Designing a nanobody against UPF0102 protein H0V00_01605

The target is UPF0102 protein H0V00_01605, from the Terrabacteria group.

Target sequence: MTRTARQGLGAAGERLARRHLEEQGFTFLAANWRYAGGELDLVMRDGDVLIFVEVKTRRGERLGAAEESLTPVQAGRLLRAAQLFLAARPEFADTFWRIDLMAITLGPSGAVSRLTHIPNAVQSP

Starting nanobody, numbered sequentially along the chain: QVQLQESGGGLVQAGGSLRLSCAASGTDVSIYIMGWYRQAPGKQREWVAGITRSGKTRYADFVKGRFTISRDNAKNTVFLQMNSLKPEDTAVYYCNRVLGMLPGGLPPWGKGTQVTVSS

Backbone model:
């Protein structure tokens, strides 16, 4: 898969993830946030809880177990990025937050064939 | 050095009540979001309840309505009132500082206090 096709796939997955979460009652705050080496795919709210969502998107592949989990390196990266986001925004100093994983598999037509939402995908150290 | 000392656990019949206490030293609980967690044998530690510095509370779906978290900042202490206890509430309960993140806490952890609910 080319870099441009991968960027397109990731963007599509993020839009689908956002739409799904909005349908579940979450509200949108930010997408593709980048600062000081930190990167966050989606930032959402579930009421008074701030949700950082990592989105993994694949086409037609059946190897979902690896894509439905985070490695320790990935989890550490996300934790640092979330902390950078929070440090830049004092209005969230007294706010609960968590990091979720959303794994999306697209079928041949581009429709969602599988969507897995894993709340609290990053554990405390 | 930060130390967290949980107490108030015990054996209780289903439908009973317990009040857990968490005395902290080496840290000021008033400047943190504080939380209670639990860990049953063979399971990962899970978040139970949290209380913000301003007193806003939030509960895991499984305990909402039965438990009440509170704090006494003057005593550097956090509490968990547990009512209508069920056998599935059997676990070791821990308190901790929550830097906002659910379900995690900020090490170090205390030894916890055992809650055992008999049917």

Nothing here is measured in the laboratory: all structures and binding effects are computational predictions.

Trial 1. I51F is predicted to weaken binding relative to the starting design. The binder's I51, in CDR2, only grazes target F96, and with phenylalanine there the complex cannot be modelled reliably. The larger ring may disturb the loop, but such a faint original contact explains little. I51 stays.

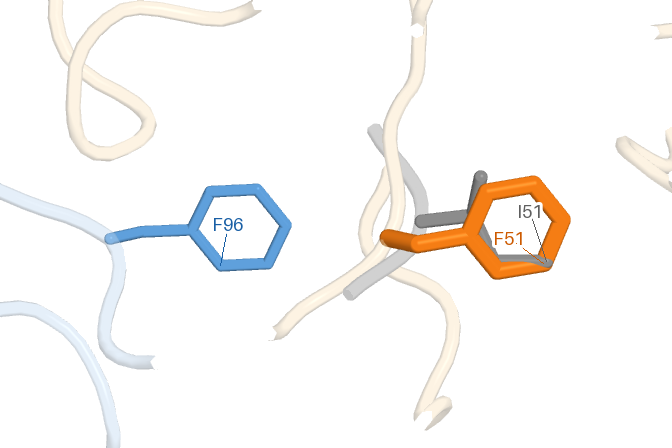
I51F laid onto the earlier design's pose near target F96, with the old side chain gray, the new one orange and the target's residues blue. Here and below, any dashes link polar atoms that lie close in one sampled model; the description keeps to bonds found in a majority of the models.

Trial 2. With K56E, the modelled interaction gets weaker. The binder's K56, also in CDR2, rests against target D48 and forms a salt bridge with it, whereas the variant has no dependable placement. Turning an attractive charge pair into a repulsive one is a likely cause, and we keep the lysine.

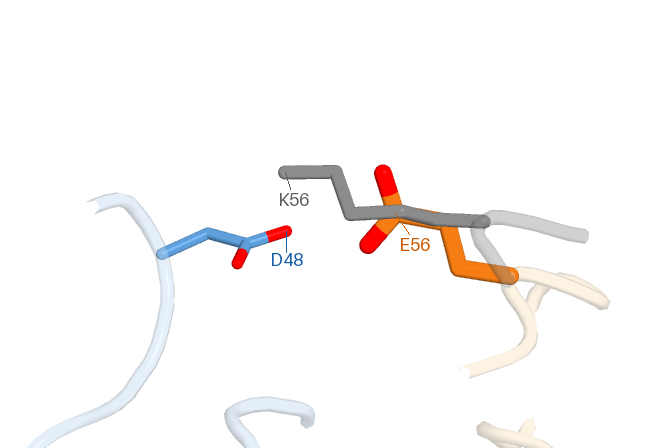
K56E beside target D48.

Trial 3. T52H scores below the starting design, which remains the best design so far. The binder's T52 sits in CDR2 against target D94 and F96. With histidine the binding position becomes uncertain, perhaps because a ring fits poorly where a compact threonine sits.

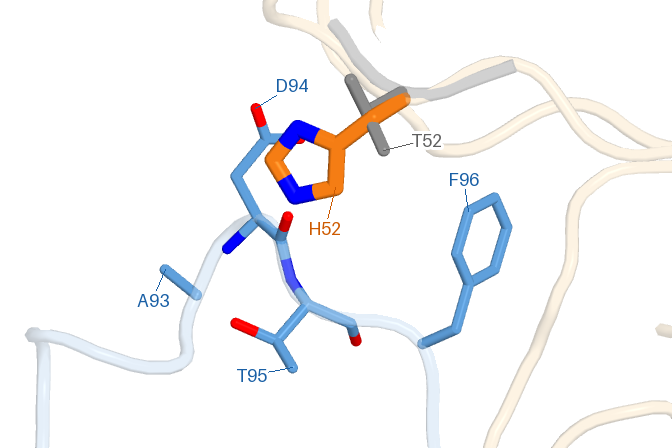
T52H laid onto the earlier pose, with target A93, D94, T95 and F96.

Trial 4. For I33T + R58H + G100Q + G105Y, the predicted effect is negative. Beforehand, the binder's I33 in CDR1 touches target D94 and F96, while its R58 in CDR2 forms a salt bridge with D48 and leans on V49 and F96. In CDR3, G100 and G105 make backbone hydrogen bonds to target W97 and S124, respectively. The variant yields no trustworthy complex, so we cannot say which edit is responsible, and all are dropped.

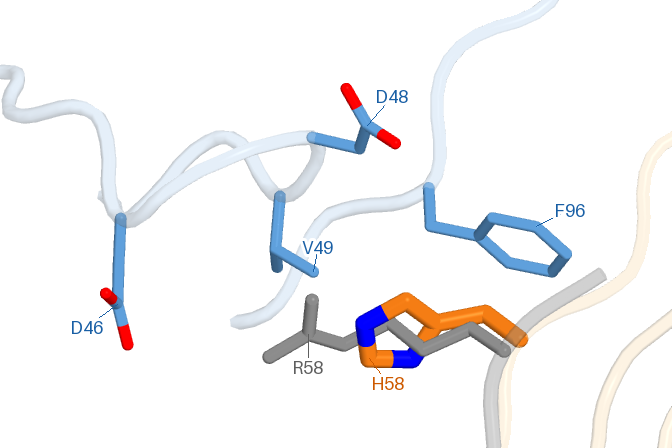
R58H with target D46, D48, V49 and F96.

Trial 5. R58E is predicted to strengthen binding and becomes the best design so far. The glutamate still lies against target V49 and F96, but it gives up the salt bridge and puts a negative charge near D48. Elsewhere, the binder's I33 gains contact with target T95 and its M101 with R98, while P103 loses target N120 and G105 loses its bond to S124. The local charges do not explain the gain, though the shifted contacts may contribute. Evidently, a salt bridge in a model can be dispensable.

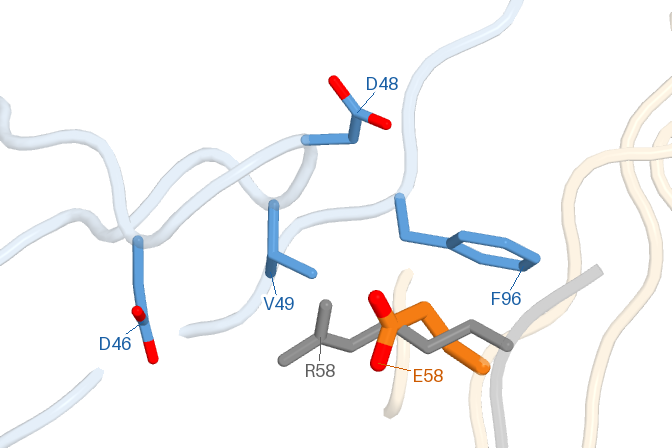
R58E with target D46, D48, V49 and F96.

Trial 6. S54F + L102F scores far below the best design so far. The binder's S54 in CDR2 hydrogen-bonds to target D94 through both side chain and backbone, and its L102 in CDR3 nestles against W97 and V122. The variant has no reliable binding position. Losing the serine hydroxyl or crowding the leucine's site could each be costly, and neither edit is kept.

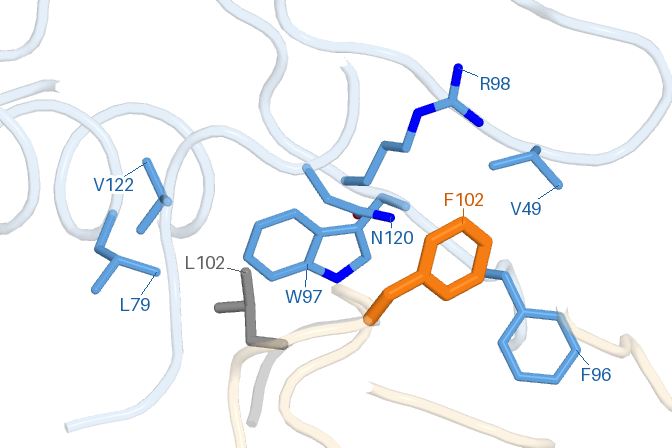
L102F with target V49, L79, F96, W97, R98, N120 and V122.

Trial 7. With T52F + K56R + G100L + M101S, the modelled interaction gets much weaker. Going in, the binder's T52 touches target D94 and F96, K56 pairs with D48, and G100 just brushes W97. Its M101 lies against target F96, W97 and R98, with backbone bonds to W97 and N120. Arginine preserves the charge at 56, but the other edits add bulk at 52 and 100 and remove hydrophobic surface at 101. No convincing complex emerges to separate these effects, and we discard the set.

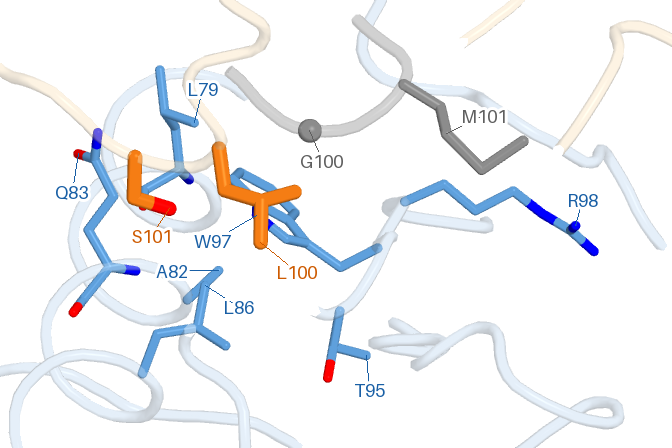
M101S and G100L laid onto the earlier pose, with target residues including L79, T95, W97 and R98.

Trial 8. I33L + M101F is predicted to strengthen binding greatly, and both edits carry forward. The binder's L33 touches the same target residues as the isoleucine: D94, T95 and F96. Its F101 keeps contact with target W97 and R98 and reaches L79, V122 and Q123, while giving up the methionine's F96 contact and backbone bonds. The binder's G100 and L102 now pair with the W97 backbone, and V98 and L102 pick up target F96. A broad aromatic ring plausibly suits this largely hydrophobic patch, although the edits share the result.

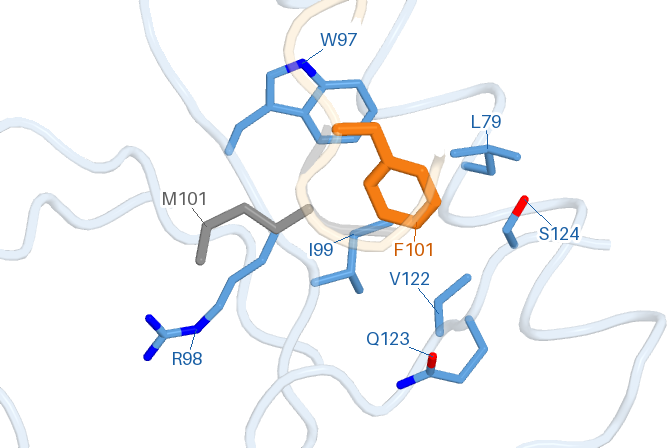
M101F with target L79, W97, R98, I99, V122, Q123 and S124.

Trial 9. F101G has a large negative predicted effect. Glycine makes a backbone hydrogen bond with target W97, but the ring's packing against L79, W97, R98, V122 and Q123 disappears. Among other shifts, the binder's T52 gains a hydrogen bond to target D94, while L33 loses T95 and L102 loses R98. This single edit shows how heavily the modelled interface depends on the side chain at 101, and the new hydrogen bonds apparently cannot replace it. F101 stays.

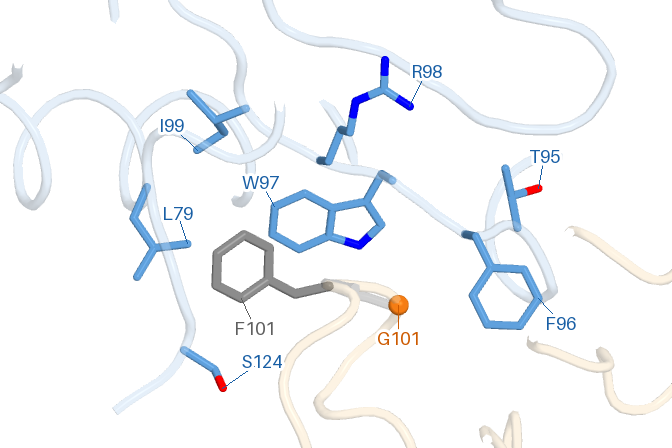
F101G with target residues including L79, W97, R98 and I99.

Trial 10. T52G + V98S + F101S + L102Y scores far below the best design so far and is set aside. The binder's T52, V98 and L102 all touch target F96, and F101 covers the patch around W97. The edits shrink three of these side chains and put a bulky, more polar one at 102, leaving the complex poorly defined. Losing the ring at 101 fits the previous trial, but the other edits may contribute too.

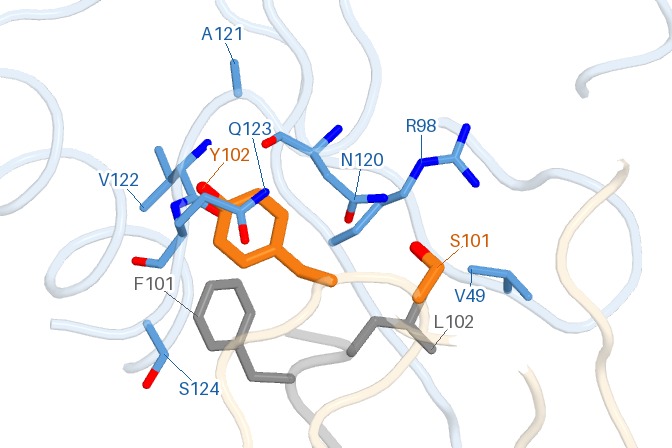
F101S and L102Y laid onto the earlier pose, with target residues including V49, R98, N120 and V122.

Trial 11. G100Q + G104L is predicted to weaken binding sharply. The binder's G100 bonds backbone to backbone with target W97, while G104 hardly reaches S124. The variant cannot be placed with confidence. Glycine allows tight approaches and unusual backbone angles, so either added side chain might disrupt the shape of CDR3. Both glycines remain.

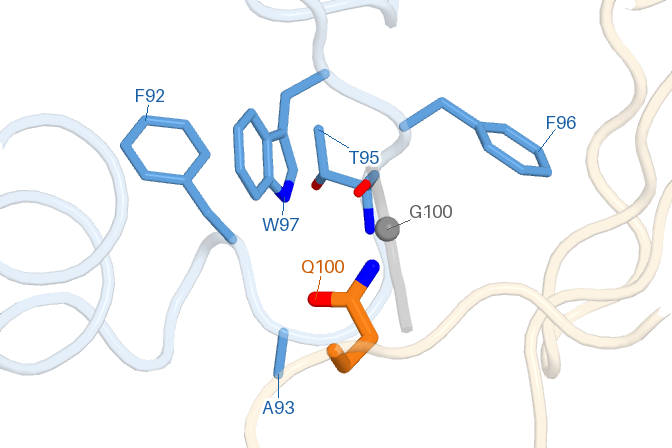
G100Q laid onto the earlier pose, with target F92, A93, T95, F96 and W97.

Trial 12. With L33I + T52S + L102K + P103H, the predicted effect is strongly negative. The binder's L33 and T52 sit against target D94 and F96, its L102 against F96, W97 and R98, and its P103 against Q123. The first two edits are conservative, while lysine brings a positive charge to a mostly hydrophobic site near target R98. That is a possible cause, but there is no reliable complex to check it against. None of the edits is kept.

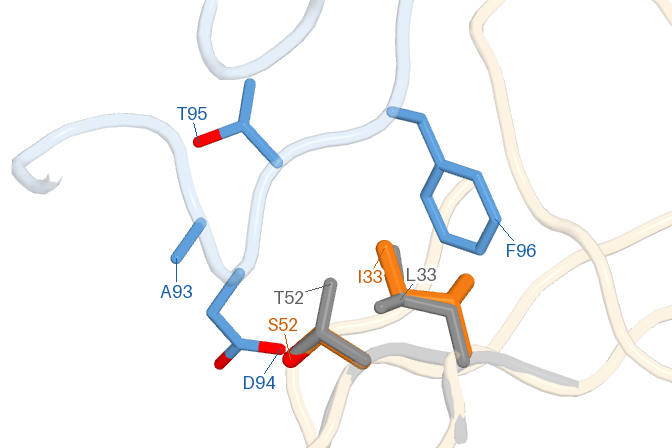
L33I and T52S laid onto the earlier pose, with target A93, D94, T95 and F96.

Trial 13. I51M + E58N + L102I + P103G scores above the best design so far and replaces it. The binder's M51, like the isoleucine, only skims target F96. Its N58 keeps the contacts with V49 and F96 and removes the negative charge near D48. I102 retains target F96 and W97, including the backbone bond, but loses R98. G103 trades proline's contact with Q123 for a backbone hydrogen bond to S124. Elsewhere, the binder's framework W47 meets target F96, T52 hydrogen-bonds to D94, and F101 loses Q123. Reduced repulsion and a more flexible loop may both help, though no edit is tested alone.

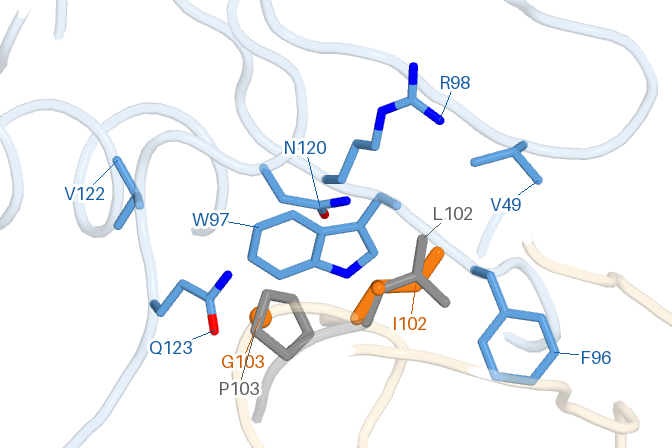
L102I and P103G with target residues including F96, W97, R98 and Q123.

Trial 14. With T52H + N58L + F101Y + I102D, the modelled interaction gets far weaker. The edits remove the binder's T52 hydroxyl beside target D94 and replace N58 beside V49 and F96. They also add a hydroxyl to the ring that meets target L79, W97, R98, I99 and V122, and put a charge where I102 meets F96 and W97. The variant's placement is uncertain. T52H is already unfavorable alone in trial 3, so we cannot judge the others individually, and the set is dropped.

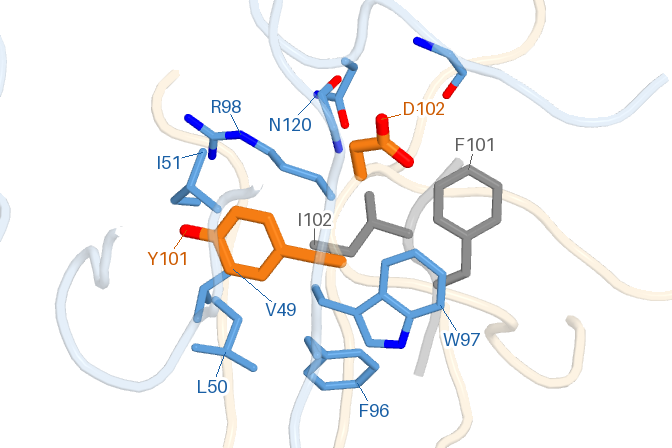
F101Y and I102D laid onto the earlier pose, with target residues including F96, W97, R98, I99 and V122.

Trial 15. K56H + G100Y + I102V + G104D is predicted to weaken binding substantially and is not adopted. By now the binder's K56 has only marginal contact with target D48, as does G104 with S124. Its G100 and I102 both pair with the W97 backbone, and I102 also rests on F96. No dependable complex results. Replacing the same glycines as in trial 11 may again distort CDR3, although the other edits could matter.

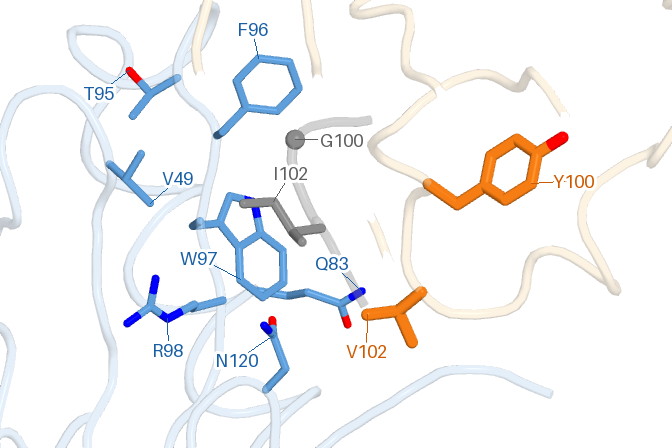
I102V and G100Y laid onto the earlier pose, with target residues including T95, F96, W97 and R98.

The best design overall comes from trial 13 and carries I33L + I51M + R58N + M101F + L102I + P103G. Its interface is modelled with confidence, and its predicted binding is far stronger than that of the starting design.

Final sequence: QVQLQESGGGLVQAGGSLRLSCAASGTDVSIYLMGWYRQAPGKQREWVAGMTRSGKTNYADFVKGRFTISRDNAKNTVFLQMNSLKPEDTAVYYCNRVLGFIGGGLPPWGKGTQVTVSS

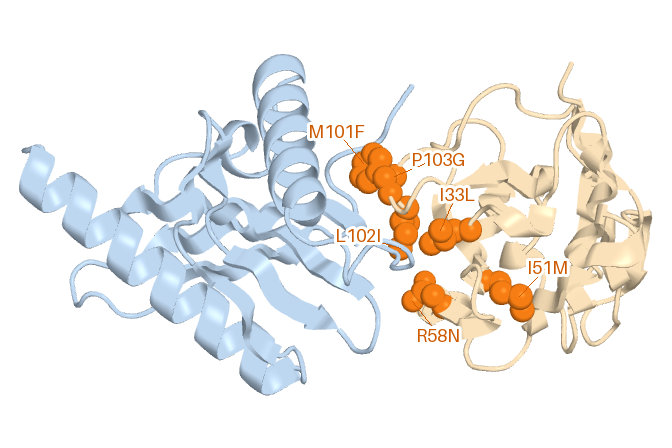
The whole final complex, with the target pale blue, the binder pale orange and the side chains that differ from the start as orange spheres.

So what does this target want? The predictions favor a large hydrophobic side chain at binder position 101, with phenylalanine the best seen, covering target L79, W97, R98, I99 and V122. They favor aliphatic residues at binder positions 33, 98 and 102, which join W47 around target F96. Target D94 is met by the binder's small hydroxyl-bearing T52 and S54 and by a salt bridge from R53, which is never varied. At binder position 58, the best design has a neutral asparagine and needs no salt bridge. In CDR3, G100 and I102 pair with the backbone of target W97, and G103 with that of S124.

On the binder, the predictions argue most directly against stripping the side chain from 101, and against phenylalanine at 51, histidine at 52 and glutamate at 56. More tentatively, because the evidence comes from combined edits, they favor keeping glycine at 100 and 104 and avoiding charged or aromatic residues at 102.